The target was a peptidase from an Anaerolineae bacterium.

Target sequence: MTQAICCCNREGLVLASDSLMLRELDGGRVERLTVRTLFALGPRAVVLTAGAPVGAEMVAQLAQWLQPRRLEDFEDLLALSRDFLAESYARHLRTGHGRHGAASENRHLYFILAGHEGRQPMPFAAVLLESEAGELPFKETRLGRVFTLPRRMVQEGHITRQIAEGVGLRELATSCRLALEHAAERNPEAIGGPFHVAMITQRGVEFLEGN

Starting binder sequence: MSEKELDEFLDFFDDAEEDLIRLIELKKSGKSVEDSNINLDNLDKTFIKLIKKIPKMLNEVDPDDKKARKELLYLYKQLKEAYKEFLKIKEESQ

Predicted starting complex, target first:
């Protein structure tokens, strides 16, 4: 299970995740993989996935499809992404992968789509798409200013206080990376680096690497 | 209430929250929560201890410190919601 953070201050959005994925192989062996779960979808939007391993390929394909379109309107990106991801997951479920040895882990699939509309000052949105047990259509929820996946209320409290104290977006992004590092220390079997962090402002998407 | 006392409370809450997350993930994966190394009765007692501690902490905080009071009331609400989710898992496993 990927640990993810999504939060917002008046400057912009931060999305952060670990990169550890556990894949069950034939014979019950577990393989540790480093997997990219956070991608730019356009000039001021990103997608993050957590849960089922199939999500990583789905968001990579989504980004490959949408990046050349250079879409600025977040609601247009959301609508296209929703349809693409639902179609892709429906194909995955139909091909019998749901009966495969990873079926239980593949049934919890999450995406966070987040962005800034290019025409409006400071309009930030983050939307969670989720499926438990292979359900479609995805359950769709607009996220508040601080969200963790899985939910970690102590971590959300720390981040909320930093936002209330008025820390800048880069400091907030660093705090999110530290929160992921702390979570990995408590559960190294399920959470591990590298930790990927994206900041979204009206100027665009910036990915922090290792710092 | 001291900063050390608050930090110890938050560590205890964080540990209970980690155990709850592990139980939720096992249930979502279709696996038995009994396959965990988590003692459900001990976790129940831990949640109860945490829930009982918030009112004591509220009595110790400066009545004029409205930010500290608001934060403790928020934690109390979140802790009770976490406990309700835990109780659903415990009841279904029995």
């Amino acid at each position: 299970m990927t640990q993810a953070i999504c939060c917002c201050n008046r400057e912009g959005l931060v999305l952060a995740s670990d990169s550890l994925m556990l894949r069950e192989l034939d014979g019950g062996r577990v393989e540790r993989l480093t997997v990219r779960t956070l991608f730019a979808l356009g000039p001021r939007a990103v997608v993050l996935t957590a849960g089922a391993p199939v999500g990583a390929e789905m968001v990579a394909q989504l980004a490959q499809w949408l990046q050349p379109r250079r879409l600025e309107d977040f609601e247009d990106l959301l609508a296209l992404s929703r349809d693409f991801l639902a179609e892709s997951y429906a194909r995955h479920l139909r091909t019998g992968h749901g009966r495969h040895g990873a079926a239980s882990e593949n049934r919890h699939l999450y995406f966070i789509l987040a962005g800034h509309e290019g025409r409006q000052p400071m309009p930030f949105a983050a939307v969670l798409l989720e499926s438990e047990a292979g359900e479609l259509p995805f359950k769709e929820t607009r996220l508040g200013r601080v969200f963790t996946l899985p939910r970690r209320m102590v971590q959300e409290g720390h981040i909320t206080r930093q936002i209330a104290e008025g820390v800048g977006l880069r400091e907030l992004a660093t705090s999110c990376r530290l929160a992921l590092e702390h979570a990995a220390e408590r559960n190294p079997e399920a959470i591990g680096g590298p930790f990927h962090v994206a900041m979204i402002t009206q100027r665009g998407v910036e990915f922090l690497e290792g710092n | 209430m001291s900063e050390k006392e608050l930090d110890e409370f938050l560590d205890f809450f964080d540990d209970a929250e980690e155990d709850l997350i592990r139980l939720i993930e096992l249930k979502k994966s279709g696996k038995s929560v009994e396959d965990s190394n988590i003692n459900l009765d001990n976790l129940d007692k831990t949640f109860i201890k945490l829930i009982k501690k918030i009112p004591k902490m509220l009595n110790e905080v400066d009545p004029d410190d409205k930010k500290a009071r608001k934060e403790l009331l928020y934690l109390y609400k979140q802790l009770k919601e976490a406990y309700k989710e835990f109780l659903k898992i415990k009841e279904e496993s029995q």

All structures and binding outcomes described here were predicted by computer, not measured.

The first trial swapped Ile21 to Lys in the binder's first helix. Ile21 had rested against Pro150 and Arg152 in a loop of the target. Relative to the parent sequence, the swap was predicted to weaken the association greatly, and it was dropped. The variant could not be placed on the target with confidence, so its contacts were unknown. Lysine probably suited the site poorly because it replaced a branched, nonpolar surface with a positive charge beside an arginine.

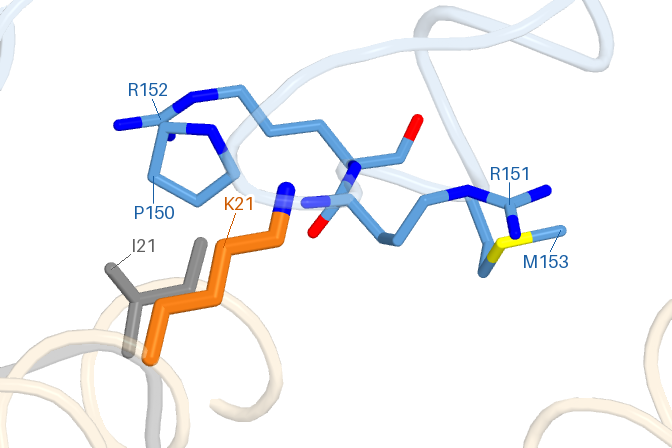
Ile21 to Lys, overlaid on the parent's pose near target Pro150, Arg151, Arg152 and Met153, with the old side chain in gray, the new one in orange and target residues in blue. The close-ups each come from a single predicted structure, whose polar contacts are dashed; the discussion ignores those that don't recur across predictions.

Trial 2 changed Glu17 to Leu, one turn earlier on that helix. Glu17 had lain against the target's Arg152 and Met153 and hydrogen bonded to the backbone of Met153 and Val154. The predicted outcome for binding was a steep decline, and the parent sequence stood. Again no reliable pose emerged. Backbone NH groups near the start of a helix often need an outside acceptor, a role that glutamate can fill and leucine's side chain cannot.

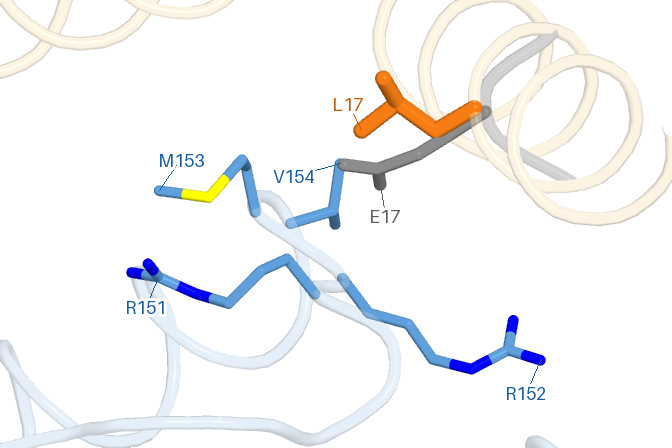
Glu17 to Leu, overlaid on the parent's pose beside target Arg151, Arg152, Met153 and Val154.

Trial 3 moved to the binder's third helix and swapped Gln78, which touched the target's Met153, to Asn. The expected consequence was stronger binding, and the variant became the parent sequence. Asn78 still touched Met153, while new contacts appeared along the helix: binder Lys67 met target Glu165, Glu71 met Gly157, and Tyr74 met Glu156. The shorter amide may have let this helix settle closer to the target.

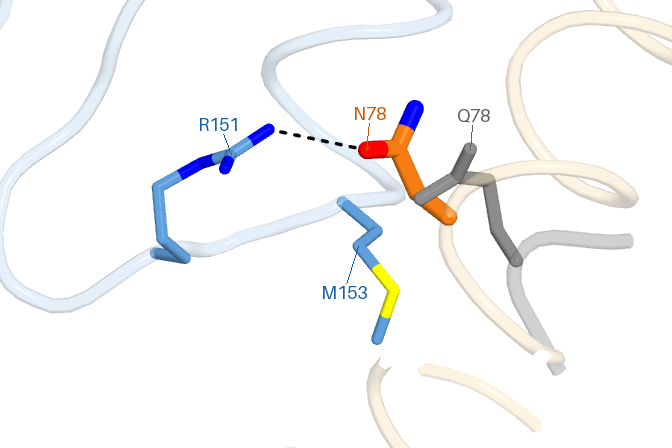
Gln78 to Asn, with target Arg151 and Met153.

In trial 4, the binder's Ala82, another neighbor of target Met153, was changed to Ser. This variant's modelled engagement with the target faded, so alanine stayed. Ser82 still reached Met153, and the contacts alone did not explain the decline. A hydroxyl may have been less welcome than a plain methyl beside the nonpolar methionine, and serine also favors helices less than alanine does.

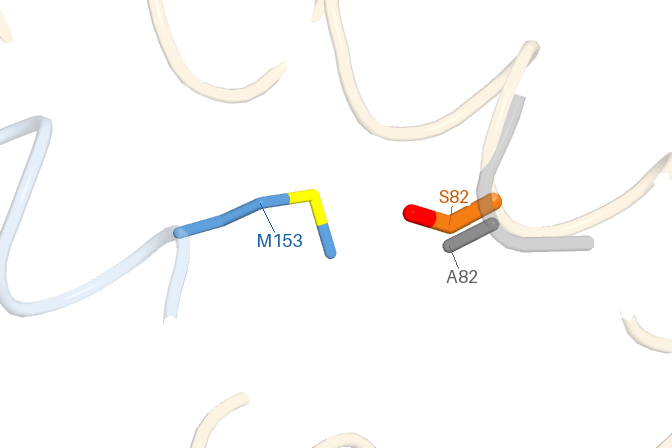
Ala82 to Ser, next to target Met153.

Trial 5 swapped Leu75 to Tyr, also in the third helix, where the leucine had leaned on target Met153. The swap was predicted to strengthen the association greatly, and it joined Asn78 in the parent sequence. Tyr75 lay against Gly157 of the target, while the binder's Tyr74 now touched Met153 and hydrogen bonded to its backbone. Some contacts disappeared, those of binder Phe13 with Met153, Lys67 with Glu165 and Glu71 with Gly157. Glycine leaves an open patch on a helix that a flat ring can cover, and this fit, together with the new hold of Tyr74, probably accounted for the gain.

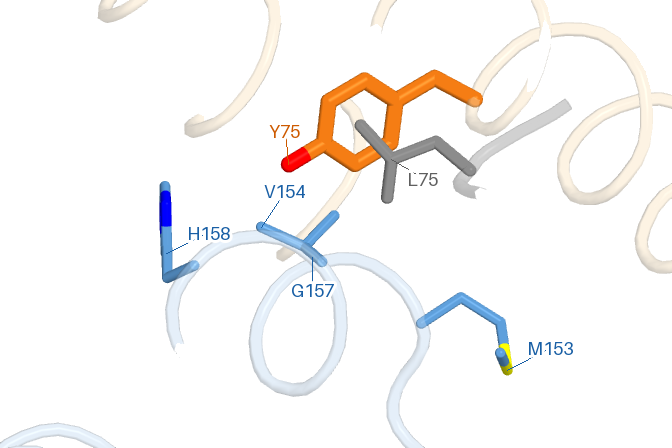
Leu75 to Tyr, with target Met153, Val154, Gly157 and His158.

Trial 6 changed Lys28 to Arg, farther along the binder's first helix. Lys28 had touched the target's His108, hydrogen bonded to His108 and Tyr110, and formed a salt bridge with Glu132. Predicted binding showed essentially no change, and lysine was retained. Arg28 kept the His108 contact and the salt bridge but lacked the hydrogen bonds, which suggested that those bonds contributed little.

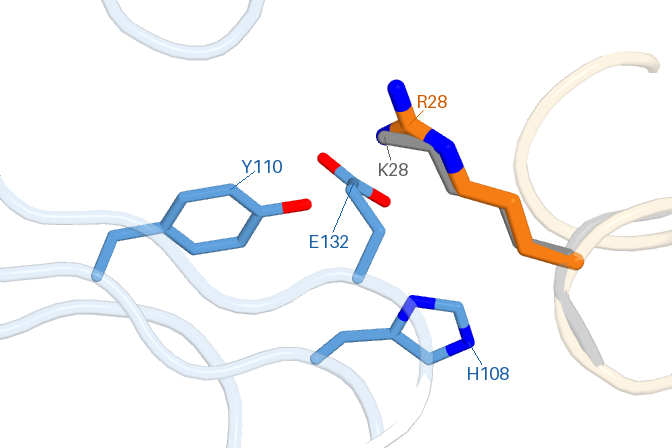
Lys28 to Arg, among target His108, Tyr110 and Glu132.

Trial 7 swapped Asp14 to Asn in the first helix. Asp14 had sat against the target's Val154 and Arg186, forming a salt bridge with the arginine. The computed consequence was much weaker binding, and the swap was discarded. Asn14 touched both residues but could not make the salt bridge. Binder Glu17 also lost its bond to the Val154 backbone, and Tyr74 lost its hold on Met153, while new contacts from Phe13, Lys28 and Lys67 evidently did not compensate. Since asparagine is nearly the same shape as aspartate, the missing charge was the likely cause.

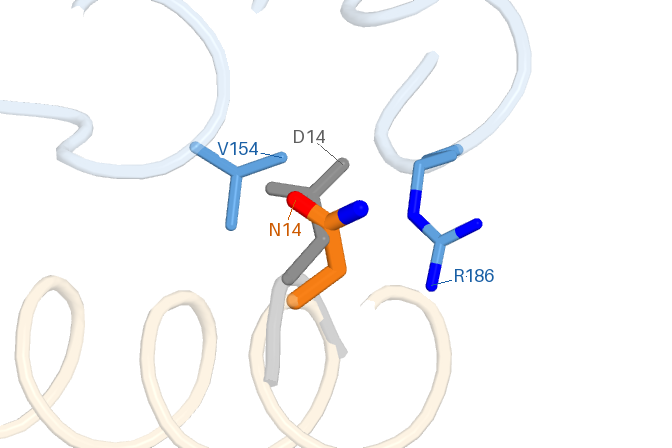
Asp14 to Asn, with target Val154 and Arg186.

Trial 8 changed the same Asp14, the partner of target Val154 and Arg186, to Lys. Modelled engagement with the target fell sharply, and the parent sequence was kept. No trustworthy pose was found. Reversing the charge presumably turned an attraction to Arg186 into a repulsion.

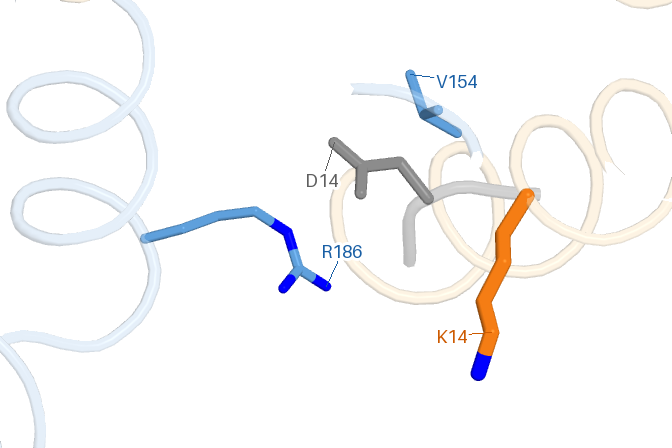
Asp14 to Lys, with target Val154 and Arg186.

Trial 9 swapped Asp14 to Glu, again at the contact with Val154 and Arg186. This was predicted to strengthen the association, and the variant became the parent sequence. Glu14 preserved both contacts and the salt bridge, and it added a hydrogen bond to the target's His182. The gain came even though binder Glu17 lost its bond to the Val154 backbone and Lys28 its salt bridge with Glu132. Taken together, the swaps at position 14 suggested that a negative charge was needed and that an extra methylene let it reach another partner.

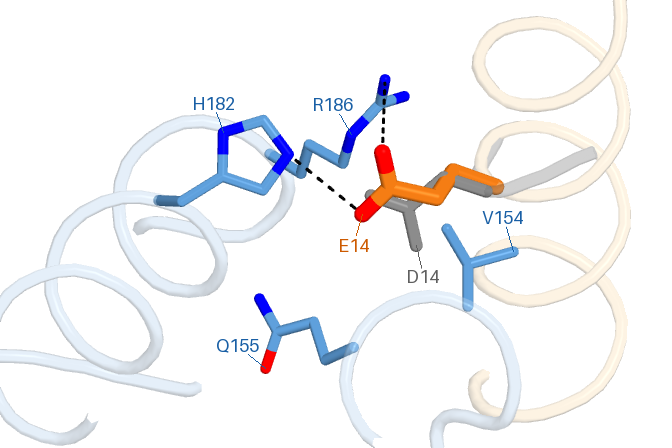
Asp14 to Glu, with target Val154, Gln155, His182 and Arg186.

Trial 10 repeated Lys28 to Arg in the new parent sequence, where the lysine touched target His108 and hydrogen bonded to Tyr110. The expected outcome for binding was about the same, so lysine remained. Arg28 kept both interactions and restored the salt bridge with Glu132. That pairing apparently added little, perhaps because it lay at the edge of the interface, where water competes well for charges.

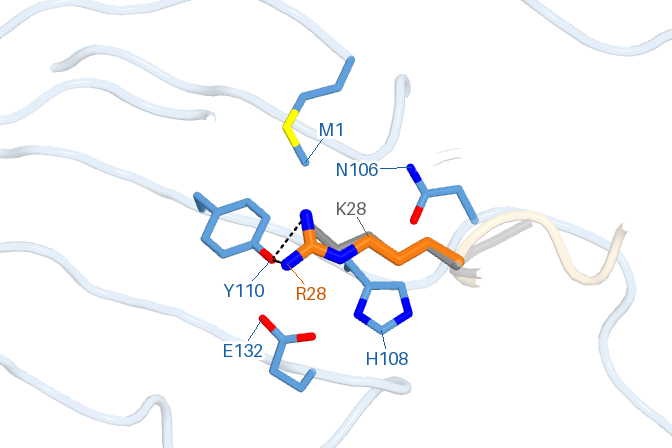
Lys28 to Arg, with target Met1, Asn106, His108, Tyr110 and Glu132.

Trial 11 changed Glu71 to Met in the binder's third helix, where the glutamate had formed a salt bridge with target Arg161. The predicted consequence was weakened binding, and the swap was not kept. Met71 lay against Arg161 without any charge pairing. Binder Tyr74 let go of Met153 and Gly157 and hydrogen bonded to Glu156 instead, while Glu14 gained packing against His182. The salt bridge may have helped hold the third helix in register.

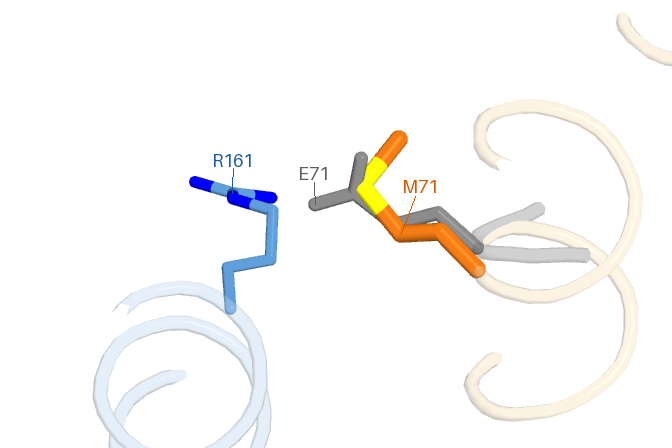
Glu71 to Met, beside target Arg161.

Trial 12 swapped Arg22 to Lys in the first helix. Arg22 had only grazed the target's Arg186 and Asn187. Modelled engagement remained about steady, and the parent sequence was unchanged. Lys22 just brushed Asn187, so a swap that conserved the charge at such a marginal position probably had little to disturb.

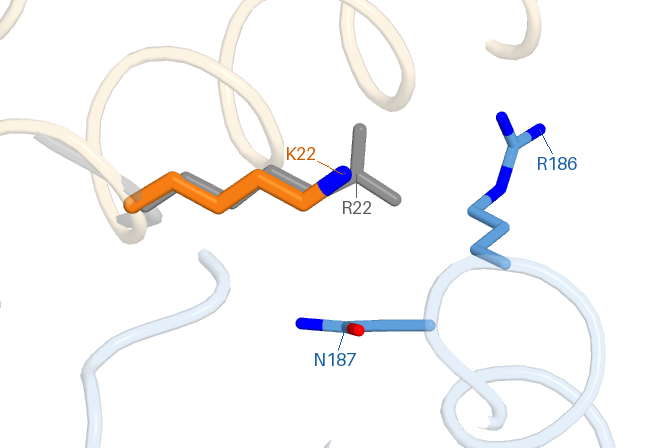
Arg22 to Lys, near target Arg186 and Asn187.

In trial 13, the binder's Asp11, which had a salt bridge to target Arg186, was changed to Gln. The swap did not appreciably alter the predicted association, and aspartate stayed. Gln11 made only glancing contact with Arg186. Binder Glu14 and Asp15 also paired with that arginine, which may have made this bridge dispensable, unlike the one at position 14.

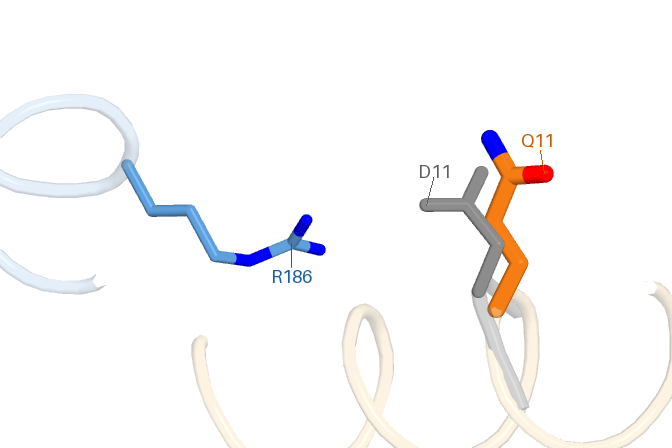
Asp11 to Gln, near target Arg186.

Trial 14 swapped Glu71, the salt-bridge partner of target Arg161, to Tyr. The computed outcome for binding was a decline, and glutamate was retained. Tyr71 touched Arg161 and Glu165 and hydrogen bonded to the latter, and binder Glu14 gained packing against His182. As with methionine, however, the salt bridge vanished and Tyr74 lost its hold on Met153. Extra contacts from a neutral side chain seemed unable to replace the charge pair.

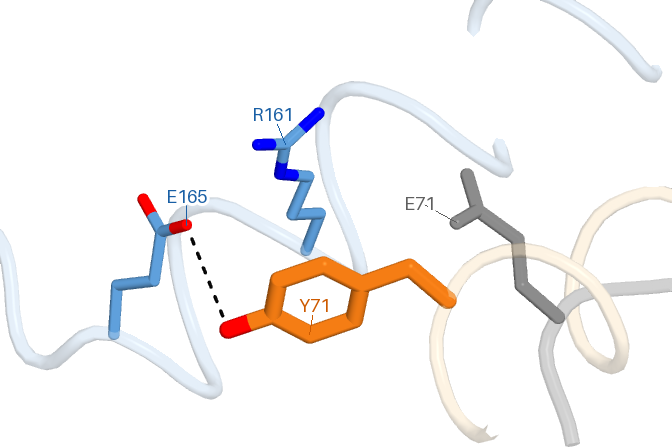
Glu71 to Tyr, with target Arg161 and Glu165.

Trial 15 changed Glu17 to His. In this parent sequence, Glu17 lay against the target's Arg152 and Met153 and hydrogen bonded to the Met153 backbone. The expected consequence was much weaker binding, and the swap was dropped. His17 touched only Met153, having lost both the backbone bond and the Arg152 contact. With leucine and histidine both faring badly, the site appeared to need the reach and acceptor strength of glutamate's carboxylate.

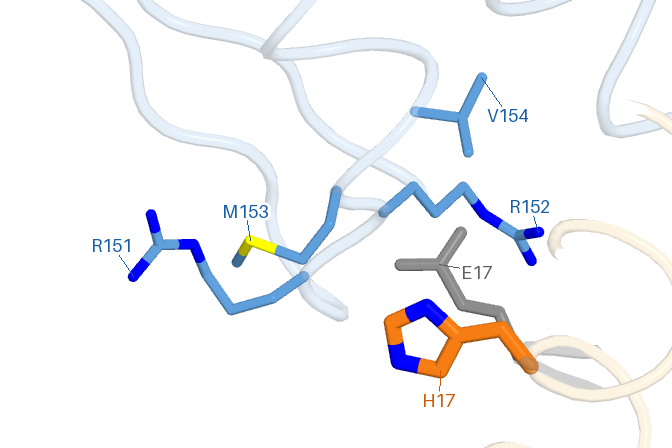
Glu17 to His, with target Arg151, Arg152, Met153 and Val154.

The best design overall came from trial 9 and carried Gln78 to Asn, Leu75 to Tyr and Asp14 to Glu. It was predicted to bind far better than the starting design, with a confidently modelled interface.

Final binder sequence: MSEKELDEFLDFFEDAEEDLIRLIELKKSGKSVEDSNINLDNLDKTFIKLIKKIPKMLNEVDPDDKKARKELLYYYKNLKEAYKEFLKIKEESQ

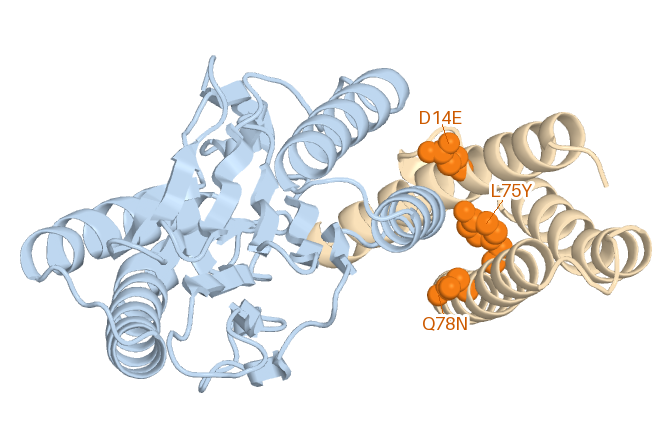
The whole final complex, with the target in pale blue, the binder in pale orange and the side chains that differ from the start as orange spheres.

The predictions favored a binder that gripped the target's stretch from Pro150 to Arg161 with two helices and offered acidic side chains to the nearby arginines. On the binder's first helix, they favored Glu14 for Arg186 and His182, Glu17 for the Met153 backbone, and the nonpolar Ile21 against Pro150 and Arg152. Binder Leu10 and Phe13 covered Val154, while Asp15 and Glu18 paired with Arg186 and Arg152 respectively, though none of these was varied. On the third helix, they favored Glu71 for Arg161, Tyr75 over Val154 and Gly157, and the small Asn78 and Ala82 near Met153, with the unvaried Tyr74 bonded to the target's backbone.

The swaps to avoid, by these predictions, were those that removed the negative charge at binder position 14, 17 or 71, put lysine at 21 or put serine at 82. Positions 11, 22 and 28 tolerated the replacements tried but gained nothing from them.